Student: How can a small binder cover a patch of tryptophan, valine and leucine while also accommodating the aspartates and arginines beside it? That is the problem posed by this GGDEF domain-containing protein from Actinomycetes.

The target sequence is: MGVREAAKGGADRRSDARRTGEQARALRSRWRTATMAAGWAYPADWPLAEVDEVCEVVSSSADPGAALYRLGSARAEAGAGLAETLLDLAALHAVLSEPPGSTGIVSPNVDAIPARMLRATALGWGDVMSRQAANCAADNPLTGLATGAYLRTRLREVYAENRASGRDDYVLALVRLDLSRTSGWSRVVAMTLLADALREVFDSGETIASIGPSVAAVLLKRDERLHRALLNLRILTADRLSVDPHVAPTGPAKVWLEPLPPTYEAASDLLTTLGR

The starting minibinder, 94 residues long, is: SELKKMVDELKEKFDKVIENPGDKEAFKDFFKSHREFKDNIEKYDFSFRIKFVIVFLQVAIVMLMYKFKKGDLDIDDDLEEIDFFINKLSKLAS

Predicted complex (target, then binder):
């Protein structure tokens, strides 16, 4: 686009730098629009030097981990909550995932954020919050899974859709690790590895939530590949957990399906029971 | 500090993996060093910041170990993530 195949290497480098700068400015504009559309409360608070840094790094195809760490820290220092910080990150990811020729309207989805990006941003945010408050919520960002409360919100929507359409397309996949032989931070490592595996297997925007200390749930539509996905999940988690003696005792994972009960209230009770 | 010494030993082995990505013994030495690191740190009560980084570092190393076992050569992102967290841990250890 701005790249020229001129005879001189110097011209190529200058053309690449200009193209990268143009891409970074375009990315920044699309990102801001997406975050504002998603409900960012105070538009004047969105711009930070760290936003510009992320745009430059992403546009040059470099690893964004350090830049995202610094953005997470800067958001926390500016008083943004973790949810707002992750929504802003989800907006970036949605913009980067936009297919060519789309309308430019995106729907940020925190569940779709790649784990590496989420962890870097959450670590930066958490470092500031550790300094500022005794009850820092650092444990919540470690897995990157949605909350049980969010899953319950999604379930309300599903039951309303099912009443309106007459369809019954959804099922819950449940995954439990045995944490009884694991202690301390190794339990968190095991659940984080499970969360990563879940995101790799269920990569179509499914709701993946933690419903208990050792239990995750996935809200998904039935399709003919579902049993293969569950088998792949079981194998993948077993293989990954087995390589580290500090977490190997938690495997293999128990994976099963629960049909949705007839009512939302029954489903909510089921999540409580299964999360114990 | 004791944590700094342990992190320096881990980093030394990791840097050899970066310098020699085709050398399977460098990977095995690094994995052994990480196992020793985890065993040694269990007797200390570190701050949340340090524990937070140790958790993410362990996750990244498990992913590398898994890929090494499977013969998966797509490891550049894993190596970059490990490098990031080792260096962060080194800064925190002073």
């Amino acid at each position: 686009m701005g790249v020229r195949e001129a005879a001189k290497g110097g011209a190529d480098r200058r053309s690449d730098a200009r193209r990268t700068g143009e891409q970074a400015r375009a990315l920044r504009s699309r990102w801001r629009t997406a975050t504002m559309a998603a409900g960012w409360a105070y538009p004047a608070d969105w711009p930070l030097a760290e936003v510009d840094e992320v745009c430059e790094v992403v546009s040059s195809s470099a690893d964004p981990g350090a830049a995202l760490y610094r953005l997470g820290s800067a958001r926390a220092e500016a008083g943004a909550g973790l949810a707002e910080t992750l929504l802003d990150l989800a907006a970036l990811h949605a913009v980067l995932s936009e297919p060519p020729g789309s309308t430019g309207i995106v729907s940020p989805n925190v569940d779709a954020i790649p784990a590496r990006m989420l962890r870097a941003t959450a670590l930066g945010w958490g470092d500031v919050m550790s300094r500022q408050a005794a009850n820092c919520a650092a444990d919540n960002p470690l897995t990157g899974l949605a909350t049980g409360a969010y899953l319950r919100t999604r379930l309300r929507e599903v039951y309303a859709e099912n009443r309106a359409s007459g369809r019954d397309d959804y099922v819950l996949a449940l995954v439990r690790l045995d944490l009884s032989r694991t202690s301390g931070w190794s339990r968190v490592v095991a659940m984080t590895l499970l969360a990563d595996a879940l995101r790799e297997v269920f990569d179509s925007g499914e709701t993946i939530a933690s419903i208990g200390p050792s239990v995750a749930a996935v809200l998904l539509k039935r399709d003919e590949r579902l049993h293969r996905a569950l088998l792949n999940l079981r194998i993948l988690t077993a293989d990954r957990l087995s390589v580290d003696p500090h977490v190997a005792p938690t495997g293999p994972a128990k994976v099963w399906l629960e049909p949705l009960p007839p009512t939302y209230e029954a489903a909510s009770d089921l999540l409580t029971t299964l999360g114990r | 500090s004791e944590l700094k010494k342990m992190v320096d030993e881990l980093k030394e082995k990791f840097d050899k993996v970066i310098e020699n990505p085709g050398d399977k013994e460098a990977f095995k030495d690094f994995f052994k060093s990480h196992r020793e690191f985890k065993d040694n740190i269990e007797k200390y009560d570190f701050s949340f910041r340090i524990k937070f980084v140790i958790v993410f570092l362990q996750v990244a190393i498990v992913m590398l170990m898994y890929k090494f076992k499977k013969g998966d050569l797509d490891i550049d992102d894993d190596l970059e993530e490990i490098d990031f967290f080792i260096n962060k841990l080194s800064k925190l250890a002073s």

Tutor: Every structure and binding change here is computed from modelled interfaces, not measured. The binder's helix 3 lies across target Leu142, Trp185, Val189 and Leu193, reaching Asp239 and Arg240. Helix 2 meets the target loop around His246, and helix 4 meets target Tyr69, Arg116 and Arg119. Swaps always name binder residues, and each mutant is built on and compared with the current lead, initially the starting design.

Student: What do V55W, F56Q and M65Y do in helix 3?

Tutor: Predicted affinity decreases sharply. Originally, Val55 sits against target Trp185 and Val189, Phe56 against target Arg119, Leu123 and Leu142, and Met65 against target Val243. The mutant cannot be placed reliably. Crowding or lost hydrophobic contact could be responsible, but no swap is isolated.

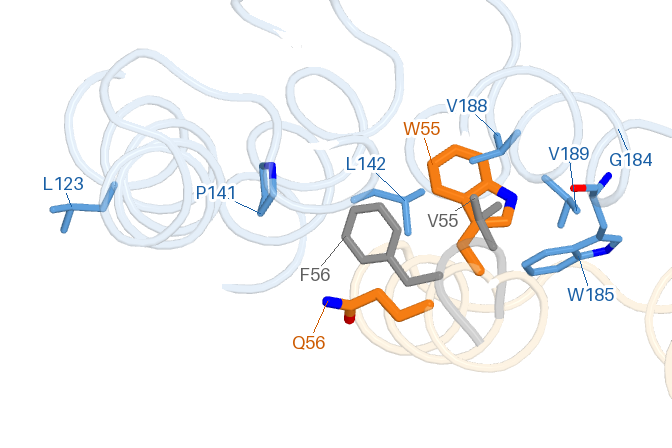
V55W and F56Q near target Leu142, Trp185 and Val189, with old side chains gray, new ones orange and target residues blue. These views use one predicted model apiece and draw its polar contacts as dashes; the description keeps to bonds found in a majority of the models.

Student: How about E42Q, K69M and E81S, in helices 2, 3 and 4?

Tutor: They are predicted to be very harmful, leaving no dependable binding arrangement. Glu42 and Lys69 only graze the target, whereas Glu81 forms salt bridges with target Arg116 and Arg119. Losing that charge is a plausible cause.

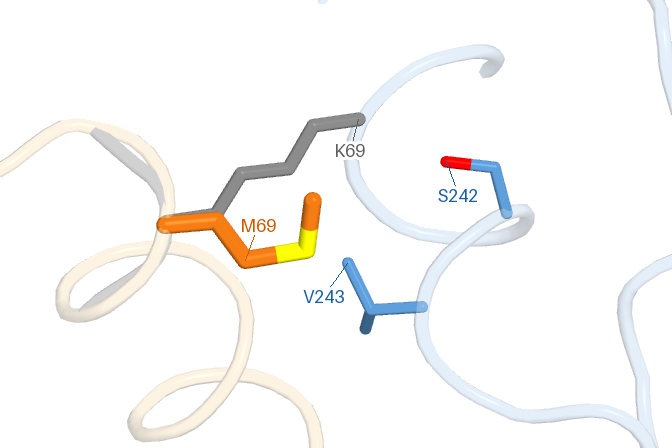
K69M, laid onto the earlier pose, beside target Ser242 and Val243.

Student: And D78N with F84L, in helix 4?

Tutor: That mutant underperforms in silico. Neutral Asn78 loses the salt bridge to target Arg116, and Leu84 loses the ring's packing against target Ala66 and Tyr69. The binder moves, and new contacts, including Lys38 pairing with target Asp244, apparently do not compensate.

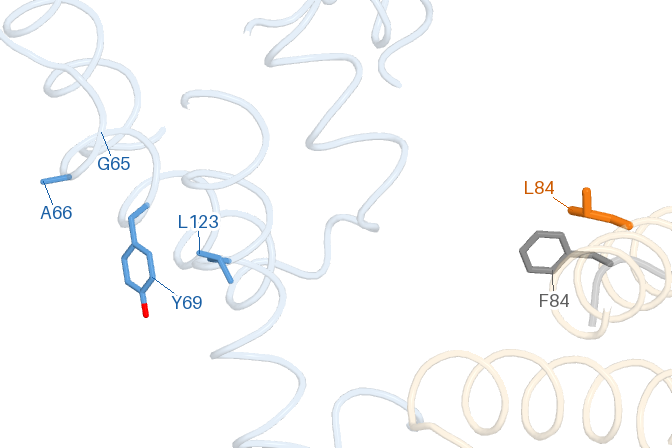
F84L near target Ala66 and Tyr69.

Student: What does E80I do alone in that helix?

Tutor: It is predicted to impair binding. Glu80 lies near target Asp63, so removing its charge might seem to relieve repulsion. Ile80 makes no lasting contact and the binder shifts, but the contacts do not explain the loss.

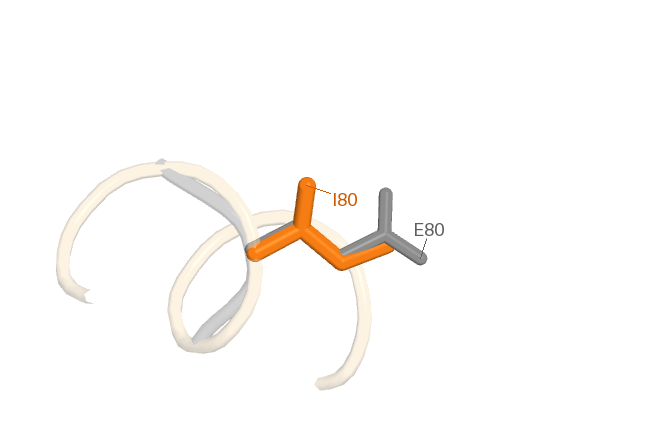
E80I, with the old binder laid onto the new pose.

Student: What about R49E and F56L in helix 3, with D77K in helix 4?

Tutor: They are predicted to destabilize the complex greatly, and the binder's placement becomes uncertain. Arg49 pairs with target Asp127, so glutamate there could turn attraction into repulsion. The other swaps remove an aromatic ring and put a positive charge near target Arg116.

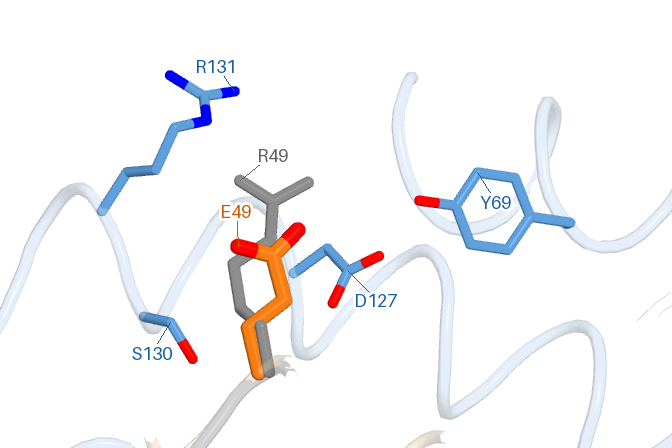
R49E, laid onto the earlier pose, near target Asp127 and Ser130.

Student: How does F52L in helix 3 fare with E80S and K88L in helix 4?

Tutor: Predicted affinity decreases. In a shifted pose, Leu52 keeps target Leu142 but loses Leu123. Leu88 cannot reproduce lysine's hydrogen bond to target Tyr69 or salt bridge to Asp127, and neither it nor Ser80 holds a steady contact.

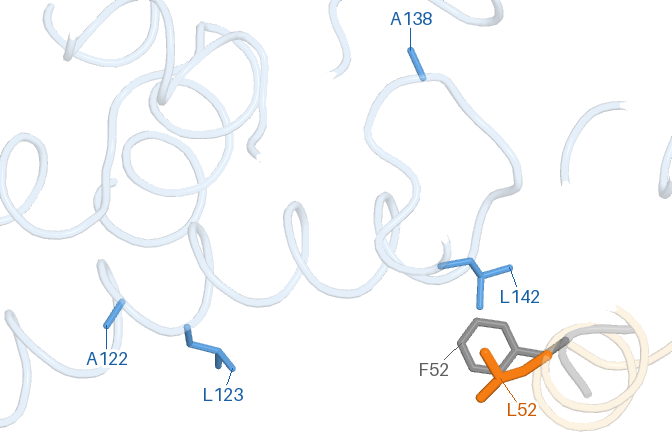
F52L near target Leu123 and Leu142.

Student: What happens with F56L by itself?

Tutor: It is predicted to be harmful. Phenylalanine spans target Arg119, Leu123 and Leu142, while leucine only brushes Leu142 as the binder resettles. Hydrophobicity alone seems insufficient here, and the ring's reach and broad face probably matter.

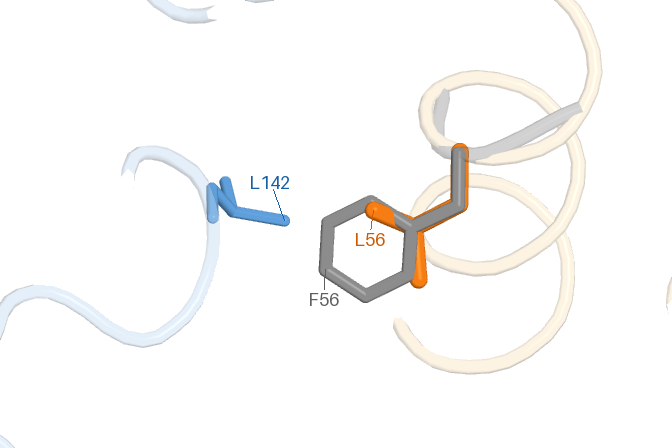
F56L beside target Leu142, with the old binder laid onto the new pose.

Student: And M63Q with Y66K, farther along helix 3?

Tutor: The pair is predicted to impair binding severely. Met63 and Tyr66 both rest against target Arg240, with Tyr66 also covering Asp239. No trustworthy pose emerges, but I infer that the swaps sacrifice packing surface and bring lysine's charge too near that arginine.

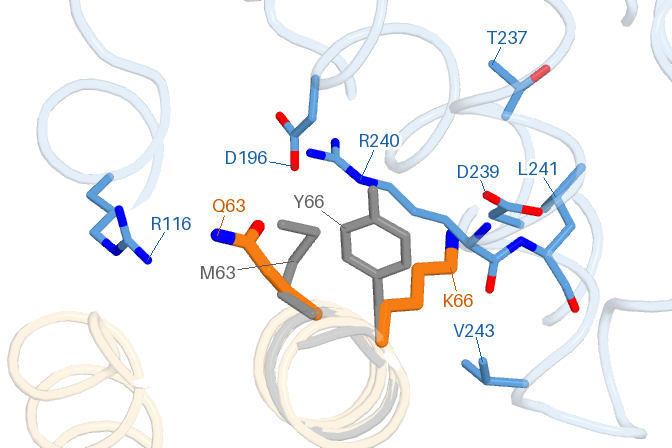
M63Q and Y66K, laid onto the earlier pose, near target Asp239 and Arg240.

Student: Suppose F52L comes with Q58N, in the same helix?

Tutor: This combination underperforms in silico. Leu52 again loses target Leu123. Asn58, a carbon shorter than glutamine, loses the hydrogen bond to target Asp244 and scarcely reaches Val189. New polar contacts from helix 2 seem not to offset those losses.

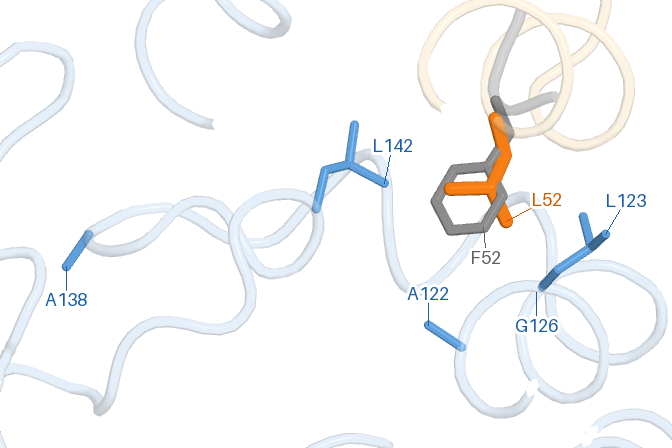
F52L among target Ala122, Leu123 and Leu142.

Student: What comes of R35N, V55M and E81T, in helices 2, 3 and 4?

Tutor: They are predicted to destabilize the complex. Asn35 retains target Pro245. As the binder shifts, Met55 keeps target Trp185 but trades Val189 for Leu142 and Val188. Thr81 loses the salt bridges to target Arg116 and Arg119, again suggesting a role for glutamate.

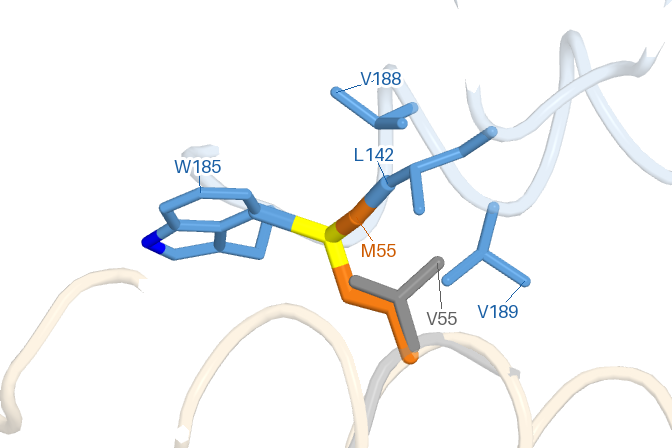
V55M near target Leu142, Trp185 and Val188, with the old binder laid onto the new pose.

Student: What does K51H do, early in helix 3?

Tutor: It is predicted to improve binding, and this mutant becomes the current lead. Both side chains lie against target Trp185, but histidine's flat, less flexible ring may fit the indole better. The pose also moves, so the benefit need not be purely local.

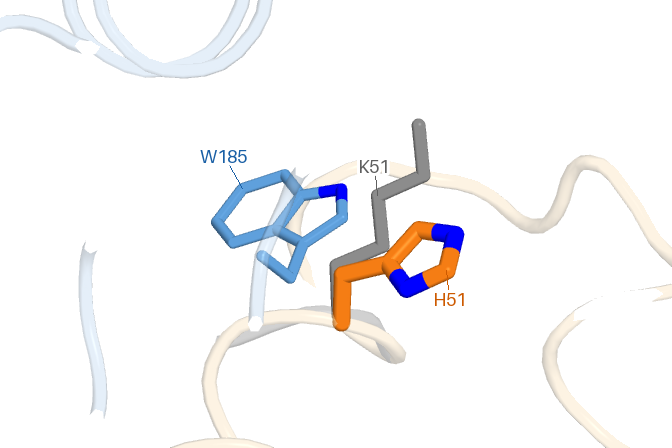
K51H beside target Trp185, with the old binder laid onto the new pose.

Student: How about K38N in helix 2, with V55W and F56Y in helix 3?

Tutor: Predicted affinity decreases steeply, with no reliable placement. In the current lead, Lys38 touches target His246, Val55 target Trp185 and Val189, and Phe56 target Leu142. Both mutants containing Trp55 fare very poorly, which suggests crowding, although both also replace Phe56.

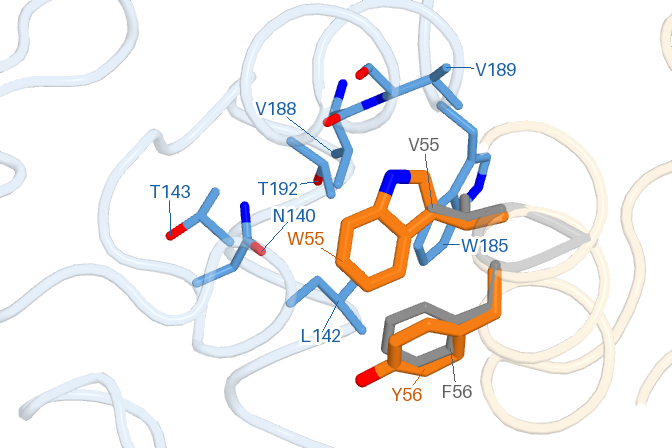
V55W and F56Y, laid onto the earlier pose, near target Leu142, Trp185 and Val189.

Student: And K38V with Q58R, in those same helices?

Tutor: This mutant outperforms the current lead in silico, so both swaps carry forward alongside His51. Val38 still packs against target His246. Arg58 keeps target Val189 and hydrogen-bonds to Ser186, where glutamine bonds to Asp244. Its long reach may suit this spot, but the credit cannot be divided.

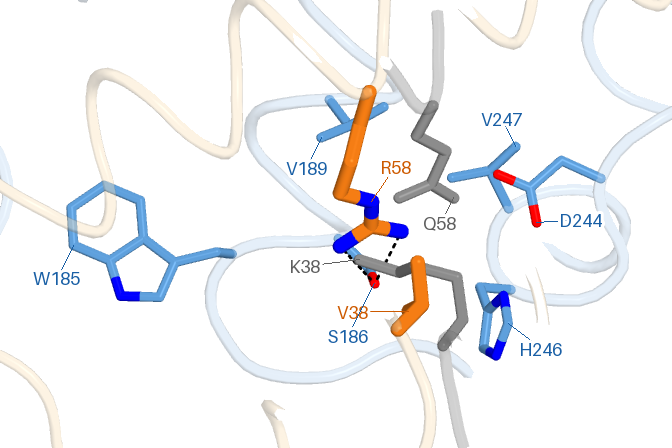
K38V and Q58R near target Ser186, Val189 and His246.

Student: What follows from H34N in helix 2, plus F56L and M65R in helix 3?

Tutor: Together they are predicted to be harmful. In an altered pose, Asn34 loses a marginal contact with target Asp244, and Leu56 loses target Leu142. Arg65 keeps the packing against target Val243 and adds a hydrogen bond to its backbone, apparently too little to compensate. The result agrees with F56L alone.

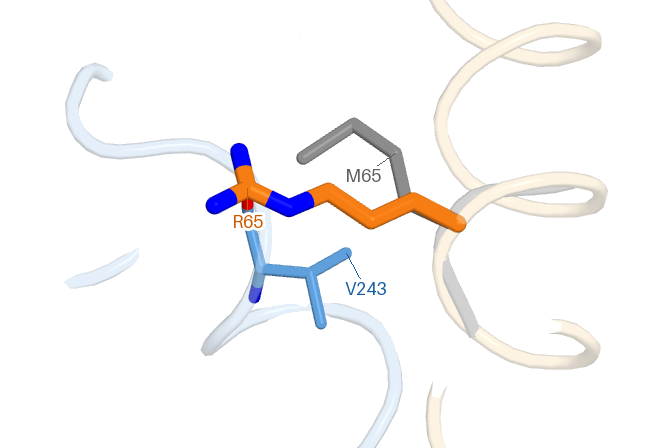
M65R beside target Val243, with the old binder laid onto the new pose.

Student: What about F48L, V59M and V62L, all along helix 3?

Tutor: They are predicted to impair binding. Leu48 keeps target Trp185, and Met59 keeps target Val189, Thr192 and Leu193. Leu62 retains target Asp244 but loses Leu193 as the binder shifts. All three remain hydrophobic, so shape is the likely issue.

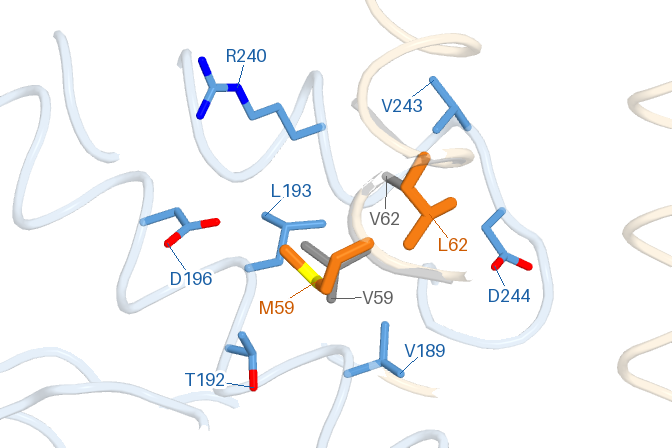
V59M and V62L near target Thr192, Leu193 and Asp244.

Student: How does R35T in helix 2 do with F52E and V62I in helix 3?

Tutor: Predicted affinity increases, and all three enter the current lead. Position 35 moves from target Pro245 to His246. Glu52 keeps target Leu142 but gives up the contact Phe52 has by now made with Trp185, and Val59 loses target Val189. Ile62, branched near the backbone like valine, retains target Leu193 and Asp244. It may fill that space better, but the contacts do not clearly explain the gain.

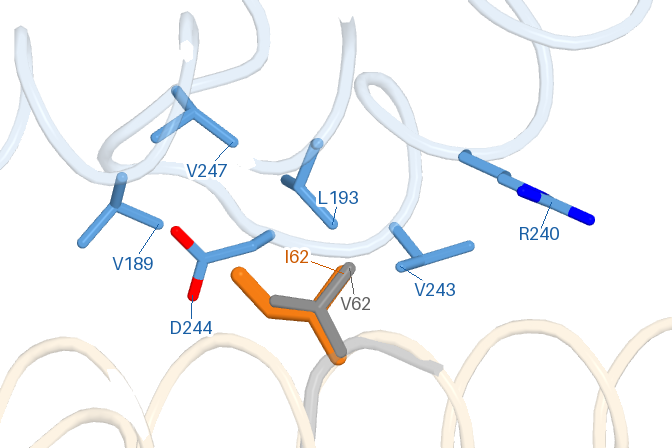
V62I near target Leu193 and Asp244.

Student: What does I62W do at that position?

Tutor: It underperforms in silico. Tryptophan keeps target Leu193 and trades Asp244 for Arg240 and Val243, hydrogen-bonding to the Arg240 backbone. Other polar contacts appear, but binder Met63 loses its packing against that arginine. The bulky ring may disturb its neighbors' fit.

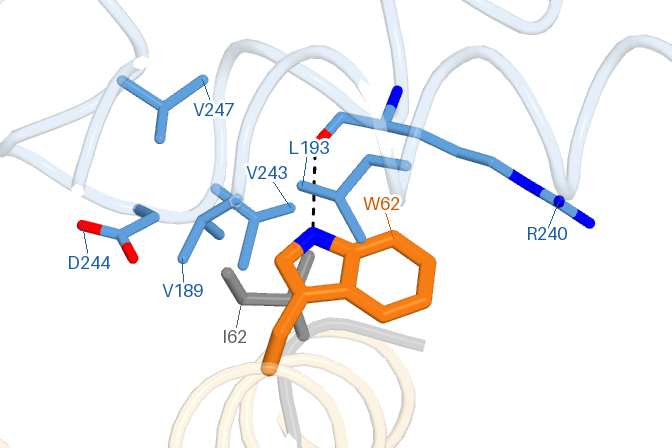
I62W near target Leu193, Arg240 and Val243.

Student: Which design comes out best overall?

Tutor: The one carrying R35T, K38V, K51H, F52E, Q58R and V62I. It far outperforms the start in silico and has a confidently predicted interface.

Its sequence is: SELKKMVDELKEKFDKVIENPGDKEAFKDFFKSHTEFVDNIEKYDFSFRIHEVIVFLRVAIIMLMYKFKKGDLDIDDDLEEIDFFINKLSKLAS

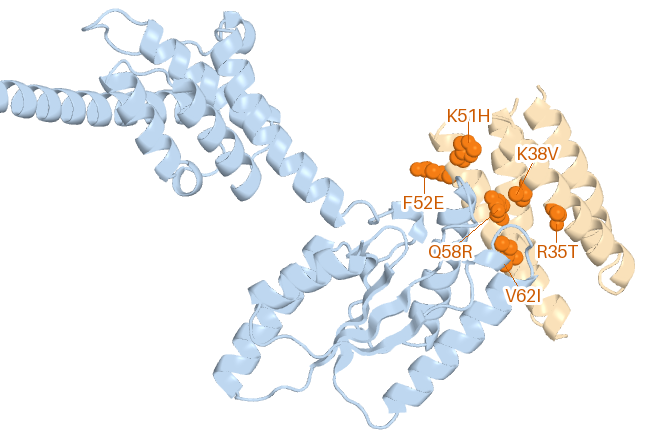
The final complex, with the target pale blue, the binder pale orange and side chains that differ from the start as orange spheres.

Student: So what does this target want from a binder?

Tutor: The predictions favor a closely fitted helix 3. Rings at binder positions 48 and 51 meet target Trp185, with His51 adding a hydrogen bond, while Phe56 covers target Leu142. Compact, branched Val55, Val59 and Ile62 follow the target surface from Trp185 to Leu193, and larger Met63, Met65 and Tyr66 cover target Asp239, Arg240 and Val243.

Around that core, they favor polar partners: Asp39 for target His246, Arg58 for target Ser186, Lys69 for target Ser242 and Lys70 for target Asp239. Small Thr35 and Val38 suffice beside target His246, and position 52 need not be aromatic.

They most directly disfavor leucine at binder position 56, tryptophan at 62 and isoleucine at 80. Less certainly, since those swaps come in groups, they argue against enlarging Val55, replacing Met63 and Tyr66 with flexible polar residues, or removing the charges of Arg49 and Glu81.